User: What is the target?

Model: A ferredoxin from Actinomycetes, one of the small iron-sulfur proteins that carry electrons.

User: The binder is a 68-residue helical minibinder. Where does it sit?

Target: MAYVIGASCVDIMDRSCVEECPVDCIYEGERKLYINPAECIDCGACETACPEQAITVDRLAEATFRDDNRRFFEEPLPGRTTPLGTPGGAGGLGPVGVDTPLVNAR

Starting binder: PSAEEIERFMADAFEELIAAGGREMGMLEKYLYISERLRRRFPELSEEEFRYYIFAFMRRLKRERRRQ

Predicted structure:
């Protein structure tokens, strides 16, 4: 199971989780960070690192945000035609700069 | 096996990867390479022990990479 970044990250984006992720599976939208569940190795370092306590393990996460974190990678983001998929790490990709519709509507 | 043996094995596996041209691999690919070899070499490690060693090693690799 992966970890999920929830609503408390919106408009804060502390990035301590990015610094601690050993596999670089945390990606930057415009207002929120997103963990790729296909790349996450379940180490939990991100949860401990986040001062906003925005990160929880998948099984305890609120379902709306759990689904939204997954959709960030599996569905085309606003203005795009292709999903991000599993890019193999945020370091090579850089900031995505776009959020899911759910986050945009908040 | 001692912590020193386990940690040395992972360091050796990482050096083997780098020697084979893996310097440009992402951290996830490095994780998959080293973890697979760690499981083969020390199958007696519990899941807790395995996770402790591999996660600590990978966090150290990431911190070293940032300083370079």
């Amino acid at each position: 199971m992966a970890y999920v970044i929830g609503a408390s990250c919106v408009d804060i984006m502390d990035r301590s989780c990015v610094e601690e992720c050993p596999v670089d599976c945390i990606y930057e939208g415009e207002r929120k960070l997103y963990i790729n569940p296909a790349e996450c190795i379940d180490c939990g370092a991100c949860e401990t690192a986040c001062p906003e306590q925005a990160i929880t393990v998948d099984r305890l996460a609120e379902a709306t945000f759990r689904d939204d974190n997954r959709r960030f990678f599996e569905e085309p983001l606003p203005g795009r035609t292709t999903p991000l998929g599993t890019p193999g790490g945020a370091g090579g990709l850089g900031p995505v700069g776009v959020d899911t519709p759910l986050v945009n509507a908040r | 096996p001692s912590a020193e043996e386990i940690e040395r094995f992972m360091a050796d596996a990482f050096e083997e990867l780098i020697a084979a041209g893996g310097r440009e691999m992402g951290m996830l690919e490095k994780y998959l390479y080293i973890s697979e070899r760690l499981r083969r070499r020390f199958p007696e490690l519990s899941e807790e022990e395995f996770r402790y060693y591999i996660f600590a090693f990978m966090r150290r690799l990431k911190r070293e990479r940032r300083r370079q």

Model: Its second and third helices cover a nonpolar target patch of Pro22, Val23, Ile41 and Cys43, bordered by acidic Glu19, Glu20, Asp24 and Glu39. All structures and effects here come from computational prediction, with nothing measured.

User: Binder Phe55, in helix 3, packs on target Ile41 and Cys43. True or false: Phe55 to Tyr would cost binding.

Model: False; predicted binding is retained. Tyrosine keeps that packing and hydrogen-bonds to target Ile41's backbone, without clear benefit. The start remains the current lead.

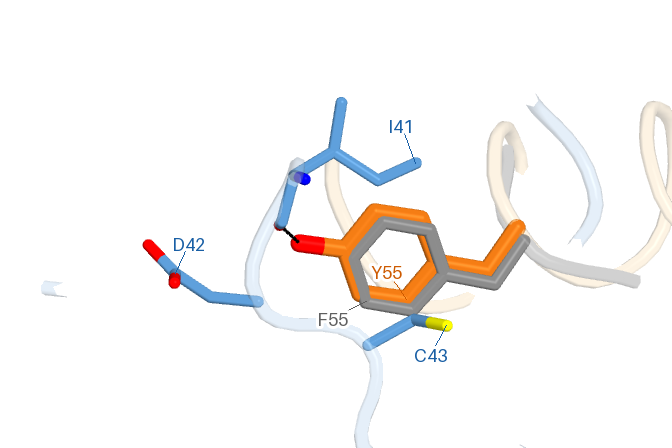
Phe55 to Tyr near target Ile41 and Cys43, with the old side chain gray, the new orange and the target blue. These views use one predicted model apiece and draw its polar contacts as dashes; the description keeps to bonds found in a majority of the models.

User: Lys62, also in helix 3, bonds to the target's Val18 and Cys21 backbone and pairs with its Asp24. Does Lys62 to Phe gain or lose affinity?

Model: It loses predicted affinity. The ring packs against target Glu19, Cys21, Pro22 and Asp24, but probably cannot replace lysine's hydrogen bonds and charge.

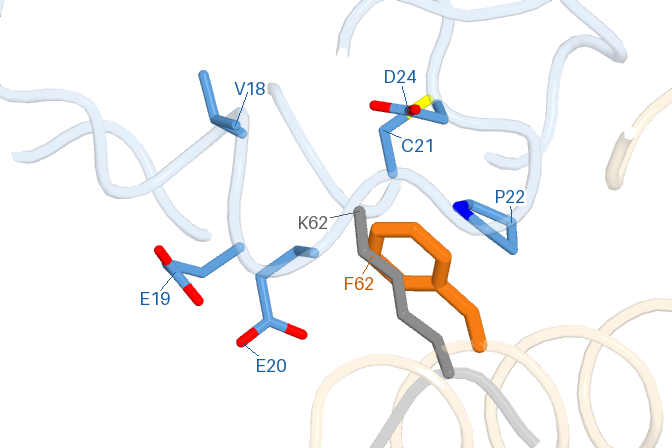
Lys62 to Phe near target Cys21 and Asp24.

User: Leu28, in helix 2, touches target Val23 and Glu39. How does binding shift with Leu28 to His plus Phe55 to Tyr?

Model: Downward, in the prediction. His28 makes backbone hydrogen bonds with target Val23, Glu39 and Gly88 but stops packing on Val23. Tyr55 alone is neutral, so suspicion falls on histidine.

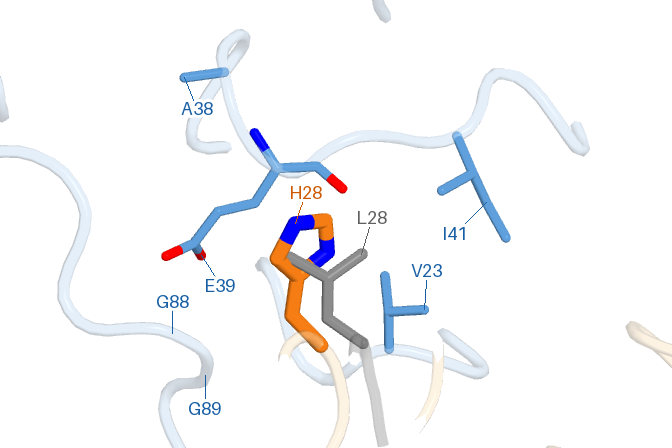
Leu28 to His near target Val23, Glu39 and Gly88.

User: In helix 3, Arg51 bonds to target Asp42's backbone, Met58 grazes target Pro22, and Arg63 pairs with target Glu20. Are Arg51 to Glu, Phe55 to Gln, Met58 to Ile and Arg63 to Asn together an improvement or a regression?

Model: A large predicted regression, with no reliable placement of the binder. Losing two positive charges and a ring plausibly suits this acidic, partly greasy site poorly.

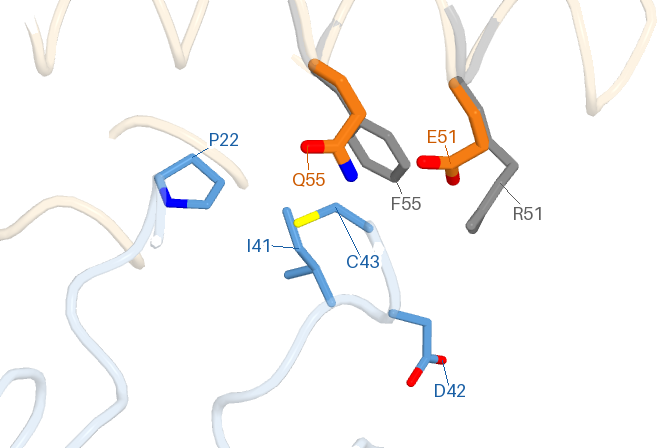
Phe55 to Gln and Arg51 to Glu, overlaid on the lead's pose near target Ile41 and Asp42.

User: Met27, in helix 2, rests on target Val23 and Asp24. Does Met27 to Lys hurt binding?

Model: Yes, predicted binding falls, despite a new salt bridge to target Asp24. Placing a charge against the target's nonpolar Pro22 and Val23 may cost more than it earns.

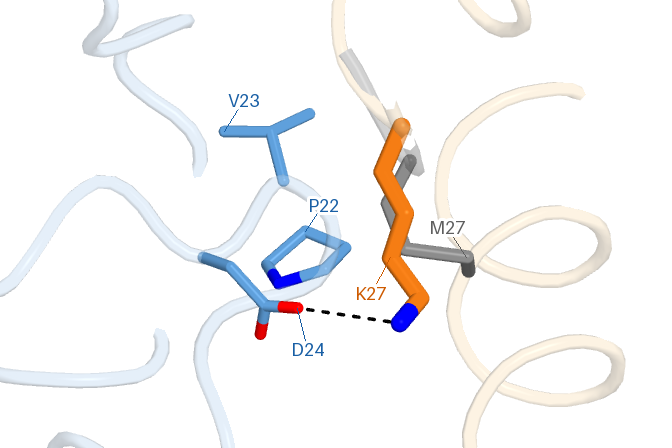
Met27 to Lys near target Val23 and Asp24.

User: True or false: Met58 to Pro, at that glancing contact with target Pro22, would cost binding.

Model: True; the predicted loss is large, and the binder's position becomes uncertain. Proline likely disrupts helix 3.

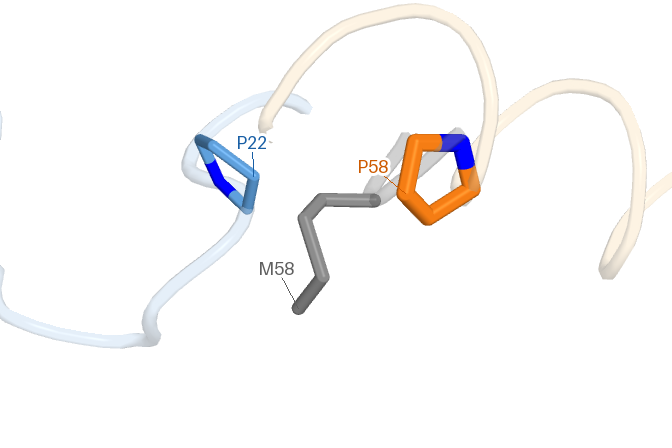
Met58 to Pro, overlaid on the lead's pose near target Pro22.

User: Binder Glu24 lies in a loop, without lasting target contact. Does Glu24 to Asn gain or lose affinity?

Model: It gains greatly in the prediction and becomes the current lead. Asn24 makes no stable contact either, but Met27 now bonds backbone to backbone with target Gly88, Phe55 reaches target Pro22, and Arg51 switches to target Cys43's backbone. Reduced charge repulsion or a reshaped loop could be responsible.

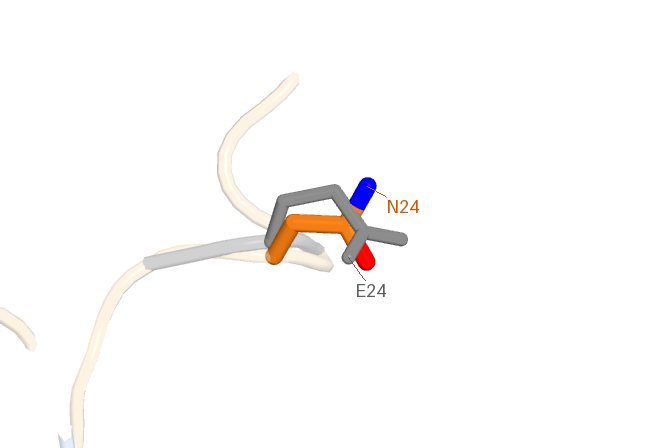
Glu24 to Asn, with the old binder overlaid on the new pose.

User: Leu28 now packs only on target Glu39. How does binding shift with Leu28 to His alone?

Model: Sharply downward, as modelled. Histidine bonds to target Glu39's backbone, while Phe55 and Met58 leave target Pro22. The new bond may accompany a poorer overall fit.

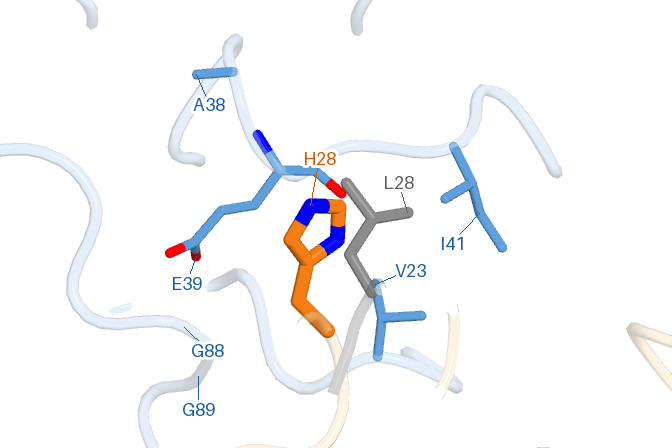
Leu28 to His near target Val23 and Glu39.

User: In the current lead, Arg51 bonds to target Cys43 and Met58 packs on target Pro22. Is Arg51 to Tyr with Met58 to Ile an improvement or a regression?

Model: A large predicted regression. Ile58 still meets target Pro22, but Tyr51 loses contact and Met27's bond to target Gly88 disappears. Arginine's reach may matter, though neither mutation is isolated.

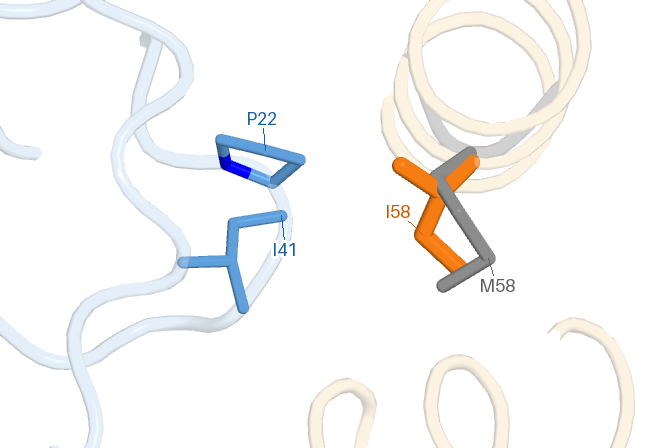
Met58 to Ile near target Pro22, with the old binder overlaid on the new pose.

User: Lys30, in helix 2, has no regular target contact. Does Lys30 to Ala with Leu28 to His hurt binding?

Model: Yes, predicted binding drops steeply. His28 again bonds to target Glu39, Ala30 stays clear, and Met27's bond to target Gly88 goes. Alanine evidently offers no rescue.

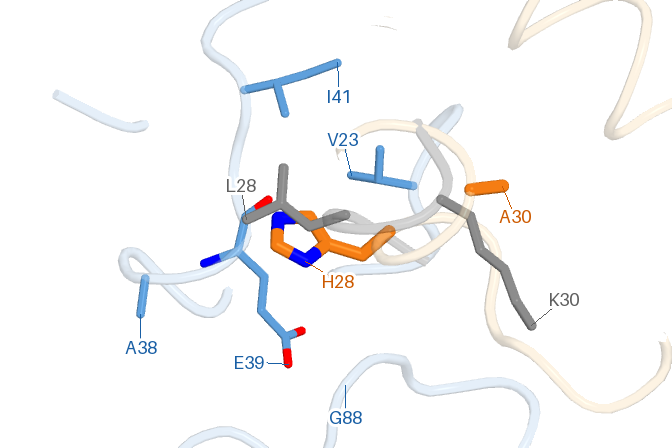
Leu28 to His and Lys30 to Ala, with target Val23 and Glu39.

User: Lys62 now bonds to the backbone of target Val18, Glu19 and Cys21. True or false: Lys62 to Tyr with Leu28 to Met would cost binding.

Model: True, heavily, and the prediction finds no dependable pose. A ring at 62 probably fits this polar spot badly, though Met28 may contribute.

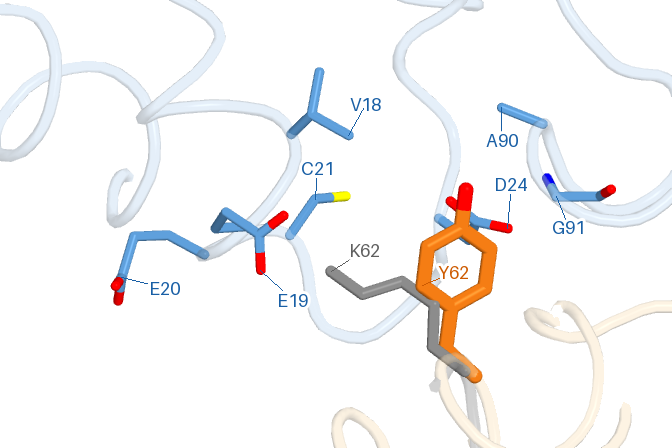
Lys62 to Tyr, overlaid on the lead's pose near target Val18 and Cys21.

User: Arg59, in helix 3, forms a salt bridge and backbone bond with target Glu20. Does Arg59 to Tyr with Lys62 to Gln gain or lose affinity?

Model: It loses much predicted affinity. Tyr59 only brushes target Glu20 and Pro22, and Gln62 bonds to target Cys21 and Asp24. Neutral groups seem poor substitutes for positive charges here.

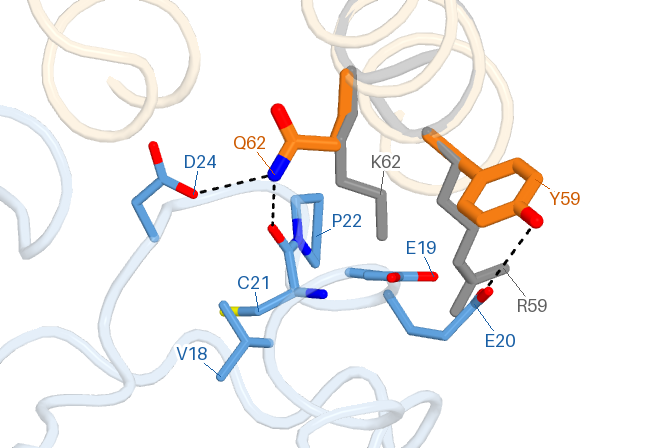
Arg59 to Tyr and Lys62 to Gln near target Glu20 and Cys21, with the old binder overlaid on the new pose.

User: Phe55 covers target Pro22, Ile41 and Cys43, flanked by Arg51 and Met58. How does binding shift with Asn24 to Ser, Arg51 to Leu, Phe55 to Glu and Met58 to Phe?

Model: Far downward, by prediction. Phe58 keeps touching target Pro22, but Leu51 loses contact and Glu55 merely skims the patch. An acid likely suits that nonpolar surface poorly, though blame cannot be divided.

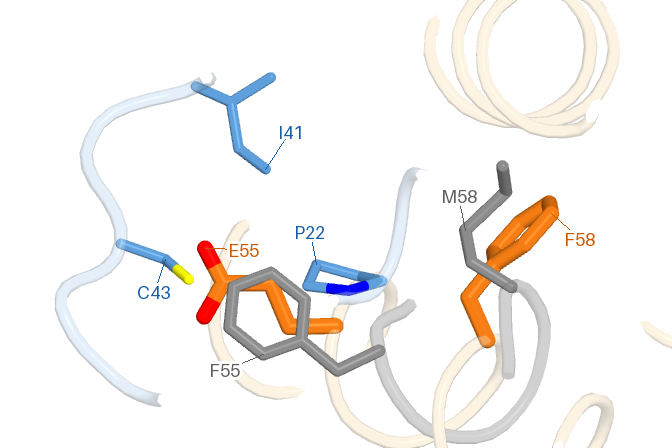
Phe55 to Glu and Met58 to Phe near target Pro22, Ile41 and Cys43.

User: Returning to the contacts with target Glu39 and Cys21, is Leu28 to Glu with Lys62 to Val an improvement or a regression?

Model: A predicted regression. Val62 touches target Asp24 but loses the backbone bonds, while Glu28 packs on target Val23 and Glu39, where like charges may repel.

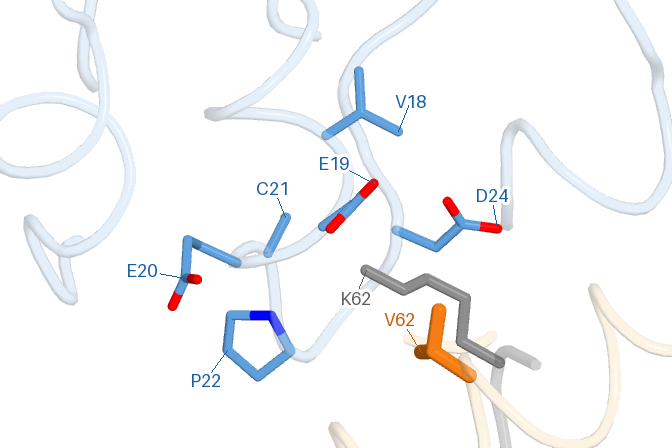
Lys62 to Val near target Cys21 and Asp24.

User: Gly26, in the loop before helix 2, hardly reaches target Gly88. Does Gly26 to Ala with Leu28 to His hurt binding?

Model: No, it helps predicted binding, making this the current lead. Ala26 packs on target Gly88, and His28 on target Val23 and Glu39 without its earlier hydrogen bond. Since histidine alone fares badly, alanine makes the difference, perhaps by steadying the loop.

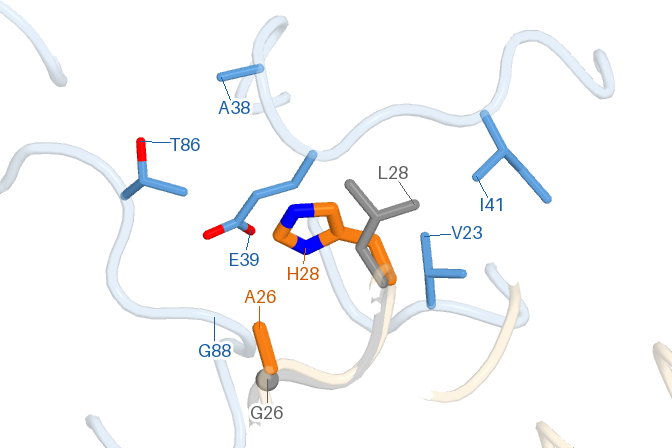
Gly26 to Ala and Leu28 to His near target Val23, Glu39 and Gly88.

User: Tyr31, in helix 2, packs on target Val23 and Ile41, and Arg65 bonds to target Gly88's backbone. True or false: Ala26 to Pro, Tyr31 to Trp, Lys62 to Asn and Arg65 to His together would cost binding.

Model: True, by a wide predicted margin. Pro26 and Trp31 keep their contacts, but His65 disengages and Asn62's only backbone bond is to target Cys21. The shorter polar side chains may be responsible.

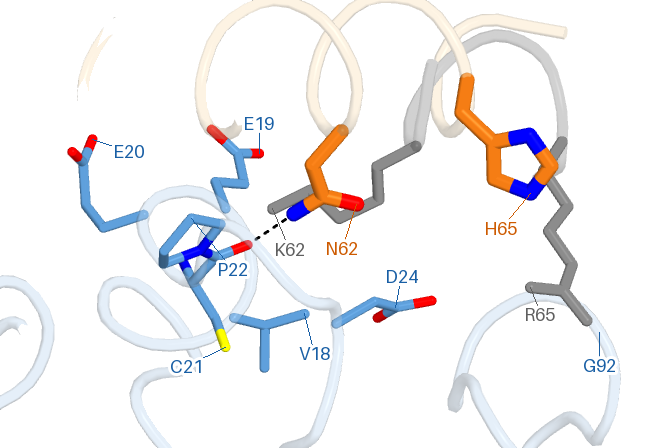
Lys62 to Asn and Arg65 to His near target Cys21 and Asp24.

User: Binder Gly21 in helix 1, Met25 in the loop, and Lys30 and Leu32 in helix 2 lack consistent target contacts. Do Gly21 to Ala, Met25 to Phe, Lys30 to Ala and Leu32 to Tyr together gain or lose affinity?

Model: They gain predicted affinity, and this design becomes the current lead. Tyr32 packs on target Ile41, while Met27 packs on target Gly88 and Phe25 grazes it. Broader packing could explain this, as could helix-favoring alanines; no mutation is isolated.

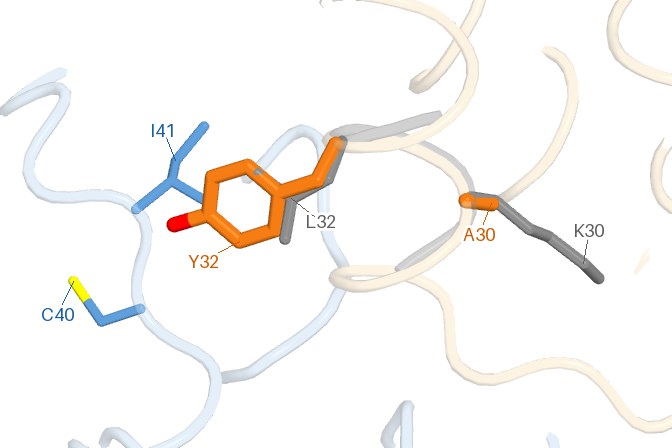
Leu32 to Tyr and Lys30 to Ala, with target Cys40 and Ile41.

User: Arg66, late in helix 3, pairs with target Asp24 and touches target Gly91. How does binding shift with Arg66 to Leu plus Lys62 to Phe?

Model: Steeply downward in the model, and the binder moves. Phe62 packs on target Pro22 and Asp24, Leu66 loses contact, and Tyr32 leaves target Ile41. Both charges probably help anchor this end.

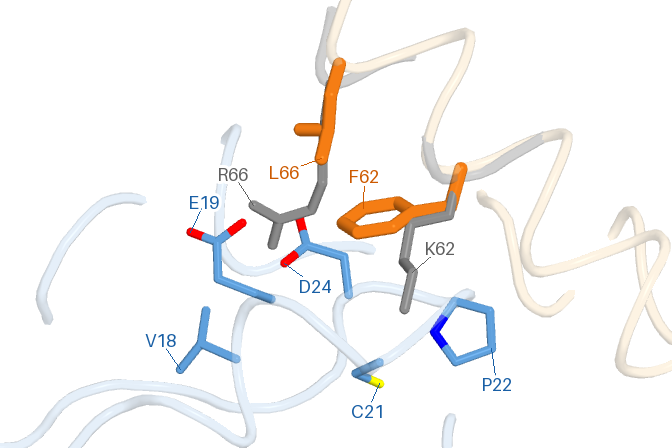
Lys62 to Phe and Arg66 to Leu near target Pro22 and Asp24, with the old binder overlaid on the new pose.

User: Phe25 lies by target Gly88, Phe55 on the nonpolar patch, and Arg59 and Lys62 at the acidic edge. Are Phe25 to Asp, Phe55 to Met, Arg59 to Leu and Lys62 to Arg together an improvement or a regression?

Model: A large predicted regression. Arg62 pairs with target Glu19, but Asp25 loses contact, Met55 misses target Ile41, and Leu59 cannot pair with target Glu20. Those losses likely outweigh the new salt bridge.

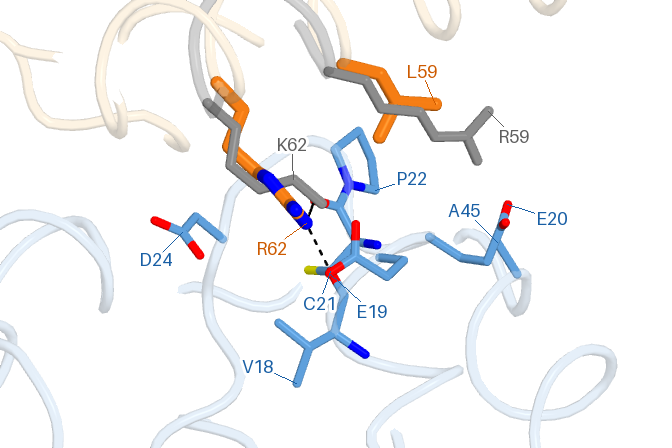
Lys62 to Arg and Arg59 to Leu near target Glu19 and Glu20.

User: Which design is best overall?

Model: The one carrying Gly21 to Ala, Glu24 to Asn, Met25 to Phe, Gly26 to Ala, Leu28 to His, Lys30 to Ala and Leu32 to Tyr. It is predicted to bind far better than the start, with a confidently modelled interface.

Final binder: PSAEEIERFMADAFEELIAAAGRNFAMHEAYYYISERLRRRFPELSEEEFRYYIFAFMRRLKRERRRQ

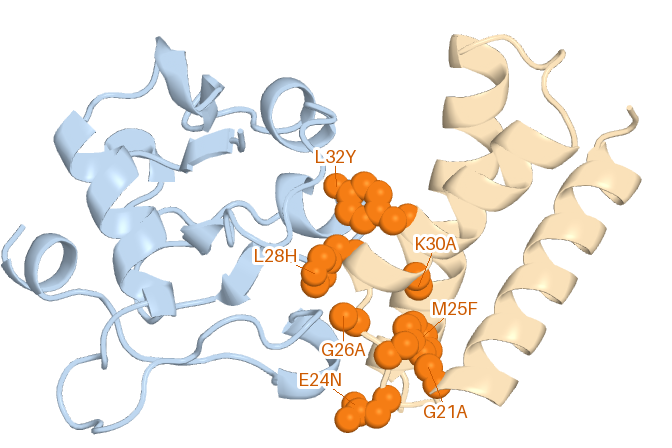
The final complex, with the target pale blue, the binder pale orange and mutated side chains as orange spheres.

User: What does this target want from a binder?

Model: The predictions favor nonpolar and aromatic side chains, Met27, Tyr31, Tyr32, Phe55 and Met58, over the target's Pro22, Val23, Ile41 and Cys43. Around them, they favor long, positive ones: Arg51 at target Cys43's backbone, Arg59 at target Glu20, Arg66 at target Asp24, and Lys62 at the backbone of target Val18, Glu19 and Cys21. Every design replacing Lys62 fares worse.

In the binder's loop, they favor neutral Asn24 and an Ala26 that meets target Gly88, and His28 succeeds only alongside Ala26. They disfavor proline within helix 3, charges on the nonpolar patch, and trading positive side chains for neutral ones at the acidic edge.